The starting design was a nanobody directed at the C-terminal domain of a toxin co-regulated pilus biosynthesis protein Q from Oxalobacteraceae. All structures and outcomes described here were computational predictions, and none was checked by experiment.

Target sequence: MPPAPVKAAPPPLPTWEILPRDRSVRTALERWTASAGWQLSWELAVDYPVVARTSISGTFETAVEAVAQSLERAEVPVKAVMYRGNRVLRIVAKGSE

Starting nanobody: QVQLVESGGGLVQPGGSLRLSCAASGFTFSNYAMSWVRQAPGEGFEWVSSILPNGVTLDGDSAKGRFTTSRDDAKNTLYLQMSNLQPEDTGVYYCATSRIAPPYGEVDSWGQGTQVTVSS

Here is the predicted structure of the unmutated complex.
């Protein structure tokens, strides 16, 4: 196993990682959506750097909302809009919907 | 004025546990992401974890699997439950808040810190 060790316990929730090699939040979410079978629509004019490895435990939806909420007080506040029917995630400025 | 006061540090043996607390005042605690940051002797600062207003945590490598961050908005208190402590966990642990939580930005306000010493 060349990536991180597989956990043996039956975890109730998966782990979503943000990695320094993603370099930005947009790139991390592109990787998450690809692995979850979702499509990403990044509708912000700005992006956010990643400076540390981060783990979030939860569903895909919980992890995405955590990212959006962690940026809620940024200069351009972030909102995640999820369309479960066709599996599209939109990342928009808070207040644009 | 923002005040963050950490407590609960001390001396423990390897494998031991500690629970840190951070009493917060001077801002609307329930609206802010809160973080734990630590500094080992002679080292830079290391982000440990953050907890969002909705209770979801973002964990750094040091917290993964061993530390649990929680908050009690009614008491304006942030907690860090540490388990299986090792000598490399020795350092000063700071309660912090910021406009943008790590890993995306830097901490804006810090407490004075509480010393944790894990003696082998």
């Amino acid at each position: 196993m060349p990536p991180a060790p597989v956990k043996a316990a039956p975890p109730p929730l998966p782990t979503w990682e943000i990695l320094p090699r993603d370099r930005s939040v947009r790139t991390a979410l592109e990787r998450w959506t690809a692995s979850a079978g979702w499509q990403l629509s990044w509708e912000l004019a700005v992006d956010y750097p990643v400076v540390a490895r981060t783990s979030i435990s939860g569903t895909f939806e919980t992890a995405v909302e955590a990212v959006a909420q962690s940026l809620e007080r940024a200069e351009v506040p972030v909102k995640a809009v999820m369309y479960r029917g066709n599996r599209v995630l939109r990342i928009v400025a808070k207040g644009s919907e | 004025q923002v005040q963050l006061v950490e407590s609960g540090g001390g001396l423990v043996q390897p494998g031991g546990s500690l629970r840190l607390s951070c009493a917060a005042s001077g801002f609307t605690f329930s609206n802010y992401a809160m973080s734990w940051v630590r500094q080992a002797p002679g080292e830079g600062f290391e982000w440990v974890s953050s907890i969002l207003p909705n209770g979801v945590t973002l964990d750094g490598d040091s917290a993964k699997g061993r530390f649990t961050t929680s908050r009690d908005d009614a008491k304006n208190t942030l907690y860090l439950q540490m388990s299986n402590l090792q000598p490399e966990d020795t350092g000063v642990y700071y309660c912090a808040t910021s406009r943008i939580a790590p890993p995306y930005g830097e901490v804006d306000s810090w407490g004075q810190g509480t010393q944790v010493t894990v003696s082998s």

With residues numbered sequentially along each chain, rather than by an antibody scheme, CDR2 lay across a target strand (Thr54 to Ile56) and helix (Ala66 to Ser70). In CDR3, Pro103 made a backbone hydrogen bond with target Val51, and Tyr104 sat among target Ile18, Val25, Ser70 and Leu71. CDR1 reached target Arg73, while framework Trp47 rested on target Ala52 and Thr54. Each candidate was compared with the baseline, the best design up to that point.

## Candidate 1

Scoring Y32F/L58M/D59A suggested much poorer binding. Tyr32 in CDR1 had leaned on target Arg73, while in CDR2 Leu58 had covered the target strand and Asp59 had paired with the backbone of target Ser55. The mutant could not be placed reliably, and no single mutation could be blamed.

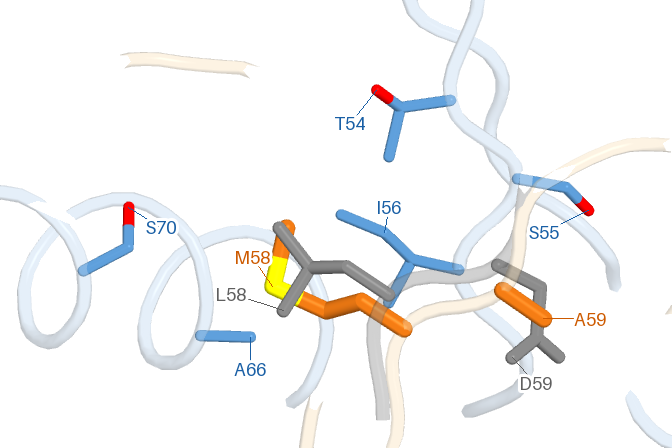
L58M and D59A near target Thr54, Ser55 and Ile56, with old side chains in gray, new ones in orange and target residues in blue. Here and below, any dashes link polar atoms that lie close in one sampled model; some don't hold up in repeat predictions, and the text doesn't count them.

## Candidate 2

As a variant of the baseline, L58K was predicted to be a far weaker binder. Leu58 had rested on target Thr54 and Ile56, whereas lysine gave no dependable pose. Burying a charge against this largely nonpolar patch was probably costly.

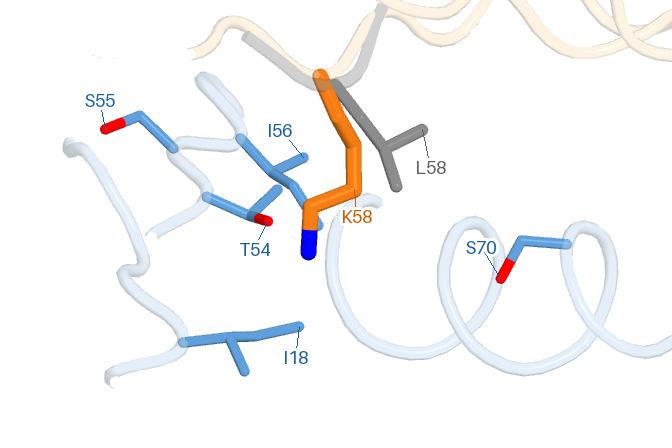
L58K overlaid on the earlier pose, near target Ile18, Thr54 and Ile56.

## Candidate 3

A101S was expected to bind about as well as the baseline. Either side chain at this CDR3 position only grazed target Ser70. Binder Asn31 and Asn54 lost their contacts with target Arg73 and Gln69, apparently at little cost. Alanine was kept.

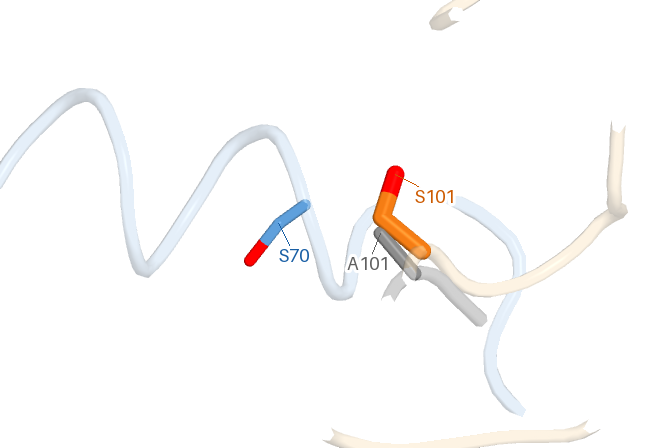
A101S beside target Ser70.

## Candidate 4

Scoring L52F suggested much better binding, and it became the baseline. In CDR2, Leu52 had touched target Ala66, Gln69 and Ser70, while phenylalanine touched only Ser70, so its own contacts did not explain the gain.

The ring may have changed how the loop was seated. Binder Pro53 now met target Arg73, Asn31 and Asn54 rearranged their hydrogen bonds to target Arg73 and Gln69, and Leu58 drew away from target Thr54.

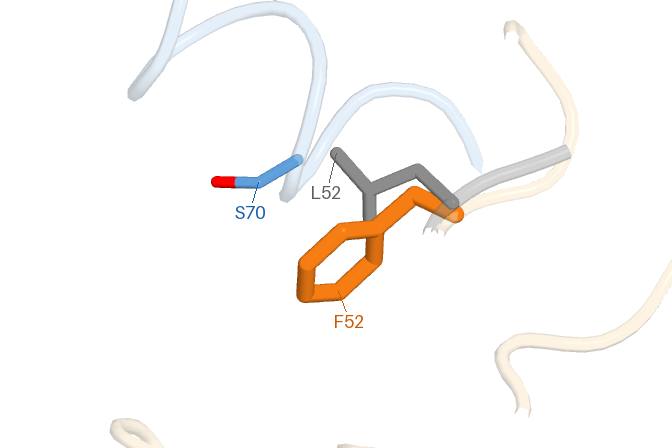
L52F beside target Ser70, with the old binder overlaid on the new pose.

## Candidate 5

P53D/L58F/P103Y was predicted to be a far weaker binder than the baseline, and its position on the target was uncertain. Pro53 had contacted target Arg73, Leu58 had contacted target Ile56, and Pro103 had bonded to the backbone of target Val51 and Ala52. Removing prolines may have loosened both loops, but the mutations' effects could not be separated.

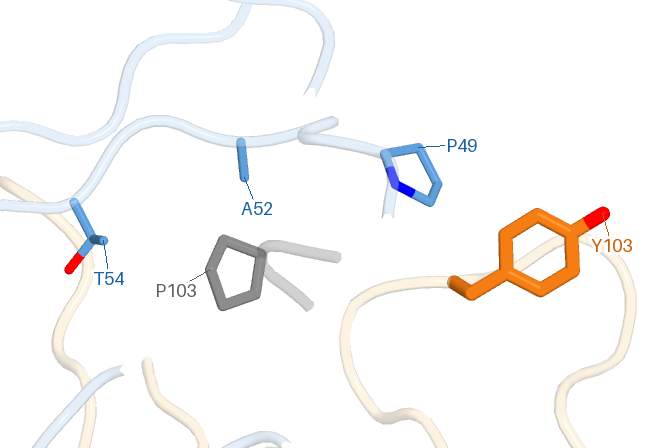
P103Y overlaid on the earlier pose, near target Pro49, Ala52 and Thr54.

## Candidate 6

I100V came out on par with the baseline in predicted binding. Neither residue at this CDR3 position held a lasting contact with the target, which probably made the missing methyl group unimportant. The baseline stood.

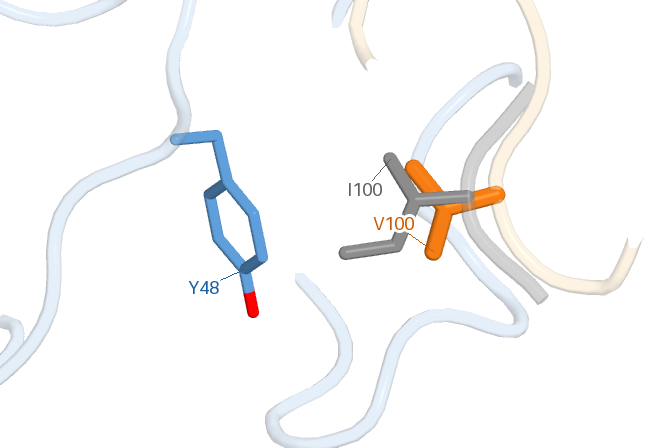
I100V near target Tyr48.

## Candidate 7

Scoring N54T suggested essentially unchanged binding, and it was not adopted. Like asparagine, threonine at this CDR2 position lay against target Gln69 and hydrogen-bonded to its backbone. A hydrogen bond to target Glu72 gave way to simple packing, so that bond seemed dispensable.

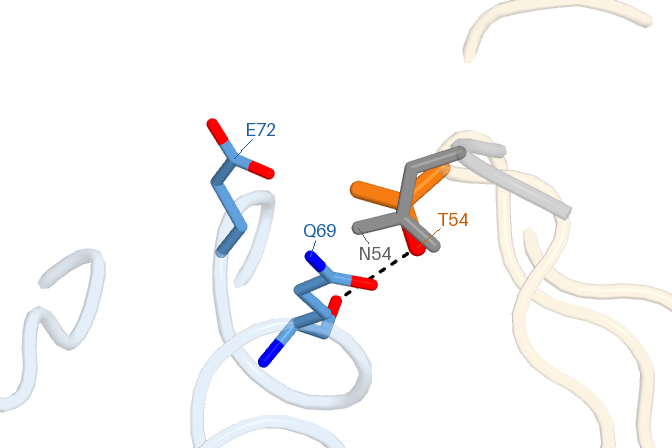
N54T beside target Gln69 and Glu72.

## Candidate 8

N54S/I100V/Y104F was predicted to be a stronger binder, and all three mutations entered the baseline. Ser54 stayed against target Gln69 without asparagine's hydrogen bonds, and Val100 reached target Ala74. Phe104 gave up tyrosine's hydrogen bond to target Ser70 but added target Ile18 and Val67 to its contacts with Val25, Ser70 and Leu71. Binder Pro103 lost its backbone bond to target Ala52.

A ring without a hydroxyl plausibly suited this hydrophobic pocket better, although Y104F was never tested alone.

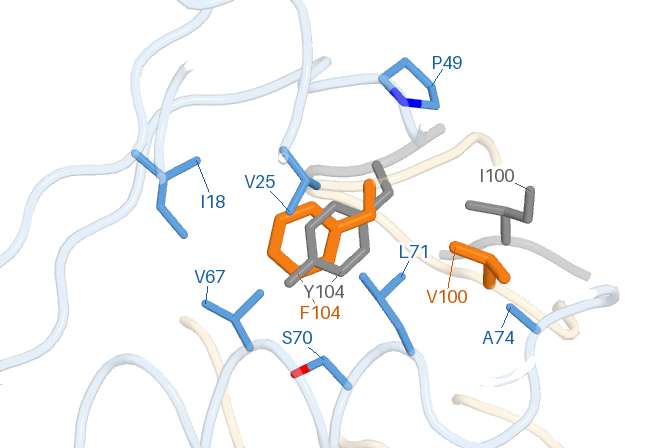
Y104F and I100V among target Ile18, Val25, Val67, Leu71 and Ala74.

## Candidate 9

N31I/L58P/E106Q was expected to bind far more loosely than the baseline, and no credible pose emerged. Asn31 had hydrogen-bonded to target Arg73, Leu58 had touched target Ile56, and Glu106 in CDR3 had only skimmed target Val51. Isoleucine lacks a hydrogen-bonding side chain and proline can distort a strand, so either might have contributed.

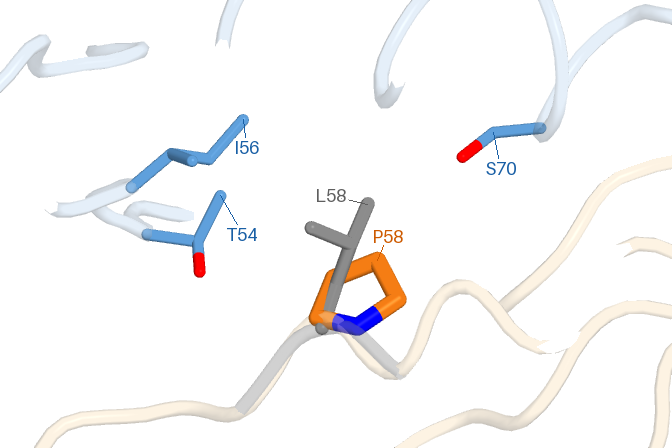
L58P overlaid on the earlier pose, near target Thr54, Ile56 and Ser70.

## Candidate 10

Scoring F52Y/S54T/V56I suggested poorer binding, so the baseline stood. In CDR2, Tyr52 still met target Ser70, Ile56 kept valine's contacts with target Ala66 and Gln69, and Thr54 added a hydrogen bond to Gln69. These contacts did not account for the decline. Threonine had been tolerated earlier, which cast tentative suspicion on the other two mutations.

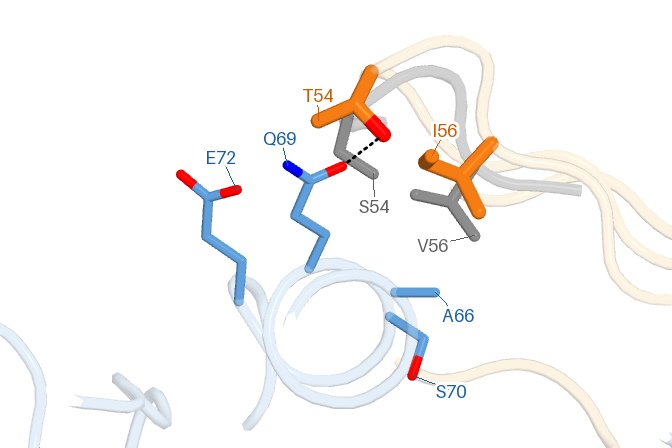
V56I and S54T beside target Ala66, Gln69, Ser70 and Glu72.

## Candidate 11

F52G/R99N/V100I was modelled as a weaker binder than the baseline. Gly52 lost the ring's contact with target Ser70, and Asn99 in CDR3 lost arginine's hydrogen bond to the backbone of target Arg73. Ile100 kept target Ala74 and added Tyr48, but this apparently did not offset the losses.

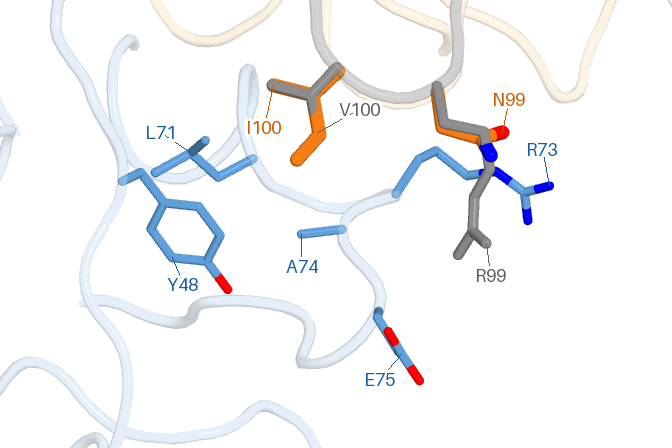
V100I and R99N near target Tyr48, Arg73 and Ala74.

## Candidate 12

G105A was predicted to bind about as tightly as the baseline. Glycine and alanine both just brushed target Val51, so this CDR3 position seemed to have room for a methyl group but little use for it. Glycine stayed.

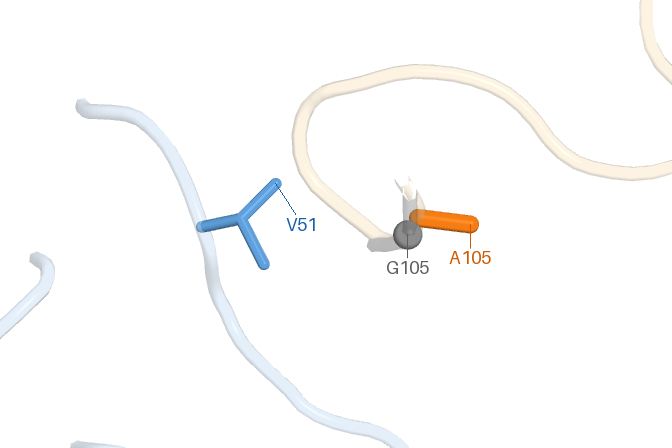
G105A beside target Val51.

## Candidate 13

Scoring L58Y suggested better binding, and it joined the baseline. Leucine had touched only target Ile56. Tyrosine spanned target Thr54, Ile56 and Ser70, and hydrogen-bonded to Ser70 and the backbone of Ala66, although binder Val56 lost touch with target Gln69. The gain probably came from a ring that covered the strand while its hydroxyl reached polar partners on the helix.

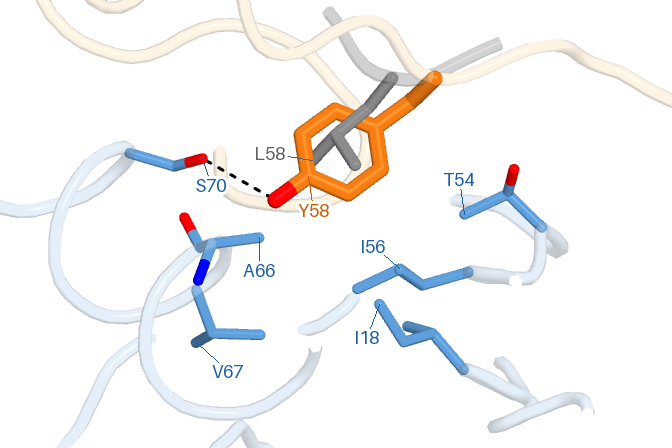
L58Y among target Thr54, Ile56, Ala66 and Ser70.

## Candidate 14

As a variant of the baseline, P103A was expected to be a far weaker binder, and it could not be positioned with any certainty. Pro103 had nestled against target Ile18, Ala52 and Thr54 while bonding to the backbone of Val51. Alanine can make the same backbone bond, so proline's packing and rigidity were the likelier losses.

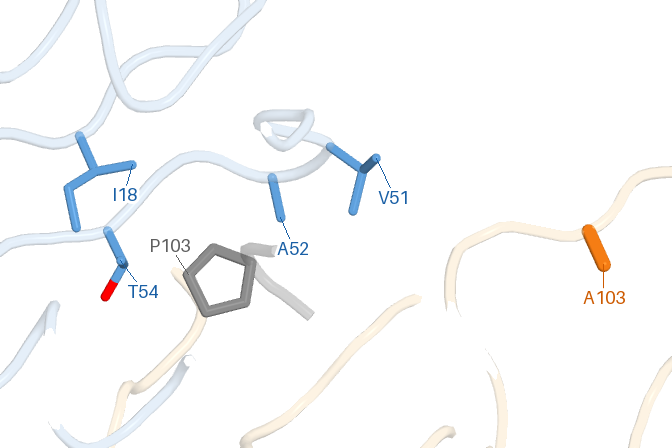
P103A overlaid on the earlier pose, near target Ile18, Val51, Ala52 and Thr54.

## Candidate 15

F52L came out looser than the baseline in predicted binding. Leucine touched target Gln69 as well as Ser70, but binder Val56 left target Ala66, and binder Ser54 traded packing on Gln69 for a hydrogen bond. This reversal again favored phenylalanine, perhaps through its effect on the surrounding loop.

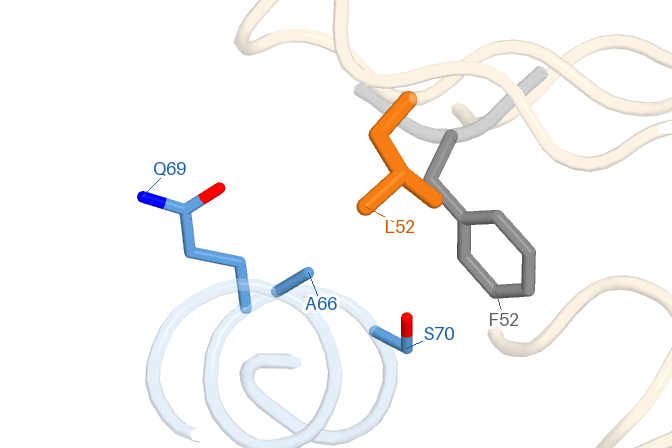
F52L beside target Ala66, Gln69 and Ser70.

## Candidate 16

Scoring Y58N suggested much poorer binding. Asparagine kept a hydrogen bond to target Ser70 but lost the bond to Ala66 and all of tyrosine's packing. Since leucine had served here without hydrogen bonds, nonpolar cover of target Ile56 appeared to be the more basic requirement.

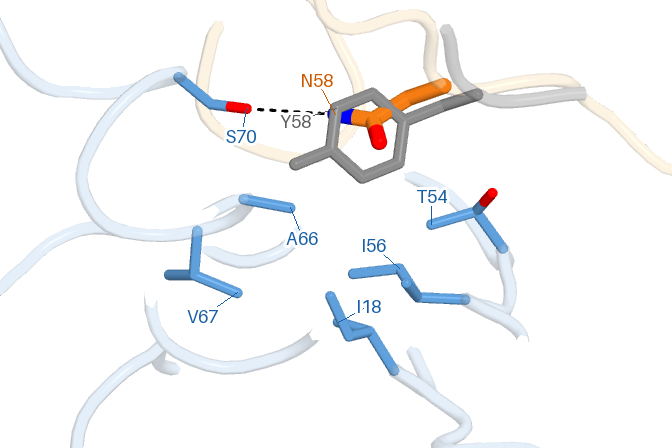
Y58N among target Thr54, Ile56, Ala66 and Ser70.

## Candidate 17

N31W/D59N/F104H was predicted to be a far weaker binder than the baseline, with no trustworthy pose. Asn31 had bonded to target Arg73, Asp59 had made a backbone hydrogen bond to target Thr54, and Phe104 had filled the hydrophobic pocket. Polar histidine probably suited that pocket poorly, though its effect was not isolated.

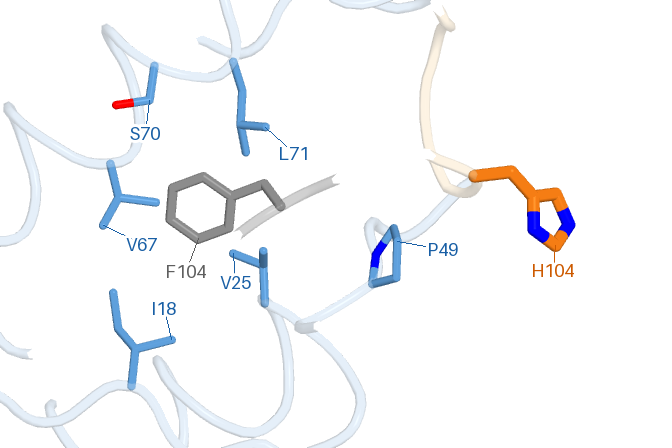
F104H overlaid on the earlier pose, among target Ile18, Val25, Val67 and Leu71.

## Candidate 18

F52L/S54K/Y58R was expected to bind far more loosely than the baseline. Leu52 and Lys54 made no lasting contacts, where their predecessors had met target Ser70 and Gln69. Arg58 exchanged all of tyrosine's interactions for a hydrogen bond to target Gln69, and binder Val56 left target Ala66. F52L alone had cost less, so the new charged residues probably added to the damage.

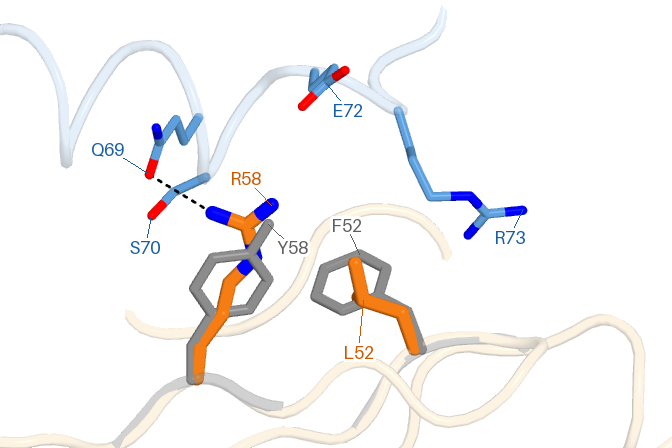
Y58R and F52L near target Gln69, Ser70, Glu72 and Arg73, with the old binder overlaid on the new pose.

## Candidate 19

Scoring F52R/F104N/G105I suggested much poorer binding, and the pose was unresolved. The ring against target Ser70 became a charged chain, the ring in the hydrophobic pocket became a small amide, and the glycine near target Val51 became bulky. Any of these could have been disruptive.

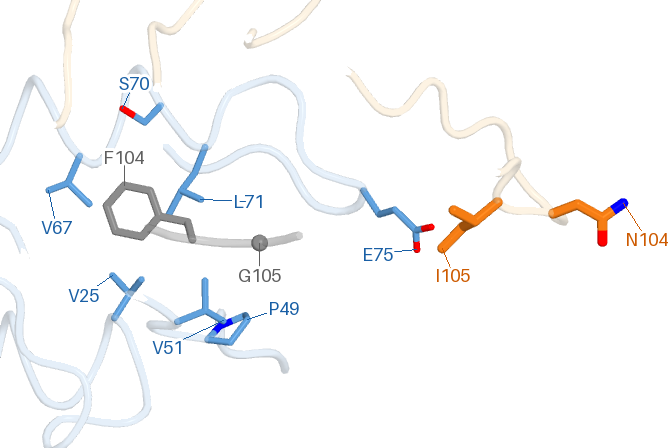
F104N and G105I overlaid on the earlier pose, near target Val25, Val51, Val67 and Leu71.

## What the predictions favored

The best design was candidate 13, carrying L52F/N54S/L58Y/I100V/Y104F. It had a confidently modelled interface and was predicted to bind far better than the starting nanobody.

Final nanobody: QVQLVESGGGLVQPGGSLRLSCAASGFTFSNYAMSWVRQAPGEGFEWVSSIFPSGVTYDGDSAKGRFTTSRDDAKNTLYLQMSNLQPEDTGVYYCATSRVAPPFGEVDSWGQGTQVTVSS

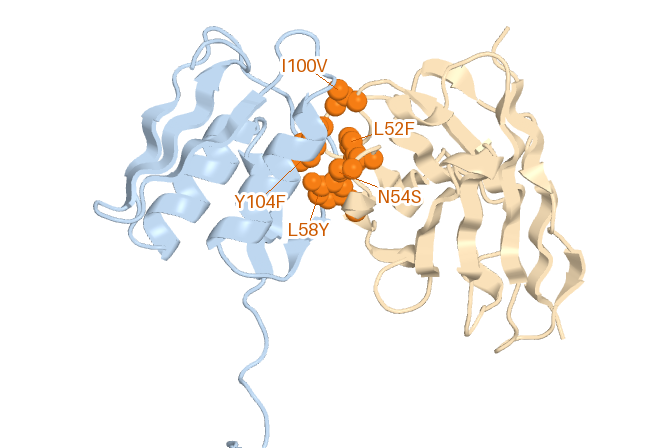
The final complex, with the target in pale blue, the binder in pale orange and side chains that differ from the start as orange spheres.

The predictions favored an interface carried by three aromatic residues and a proline. Binder position 52 did best with phenylalanine against the target helix, and position 58 with tyrosine bridging strand and helix. Position 103 called for proline beside target Val51 to Thr54. Phenylalanine at 104 suited the pocket of target Ile18, Val25, Val67 and Leu71, although that evidence came only from combined mutations.

The binder's edges were more forgiving, accepting small polar residues at 54, valine or isoleucine at 100, and conservative swaps at 101 and 105 that brought no benefit. The predictions argued most directly against lysine or asparagine at 58, alanine at 103 and leucine at 52. Less certainly, they also disfavored polar replacements for Phe104 and positively charged residues at 52 or 54.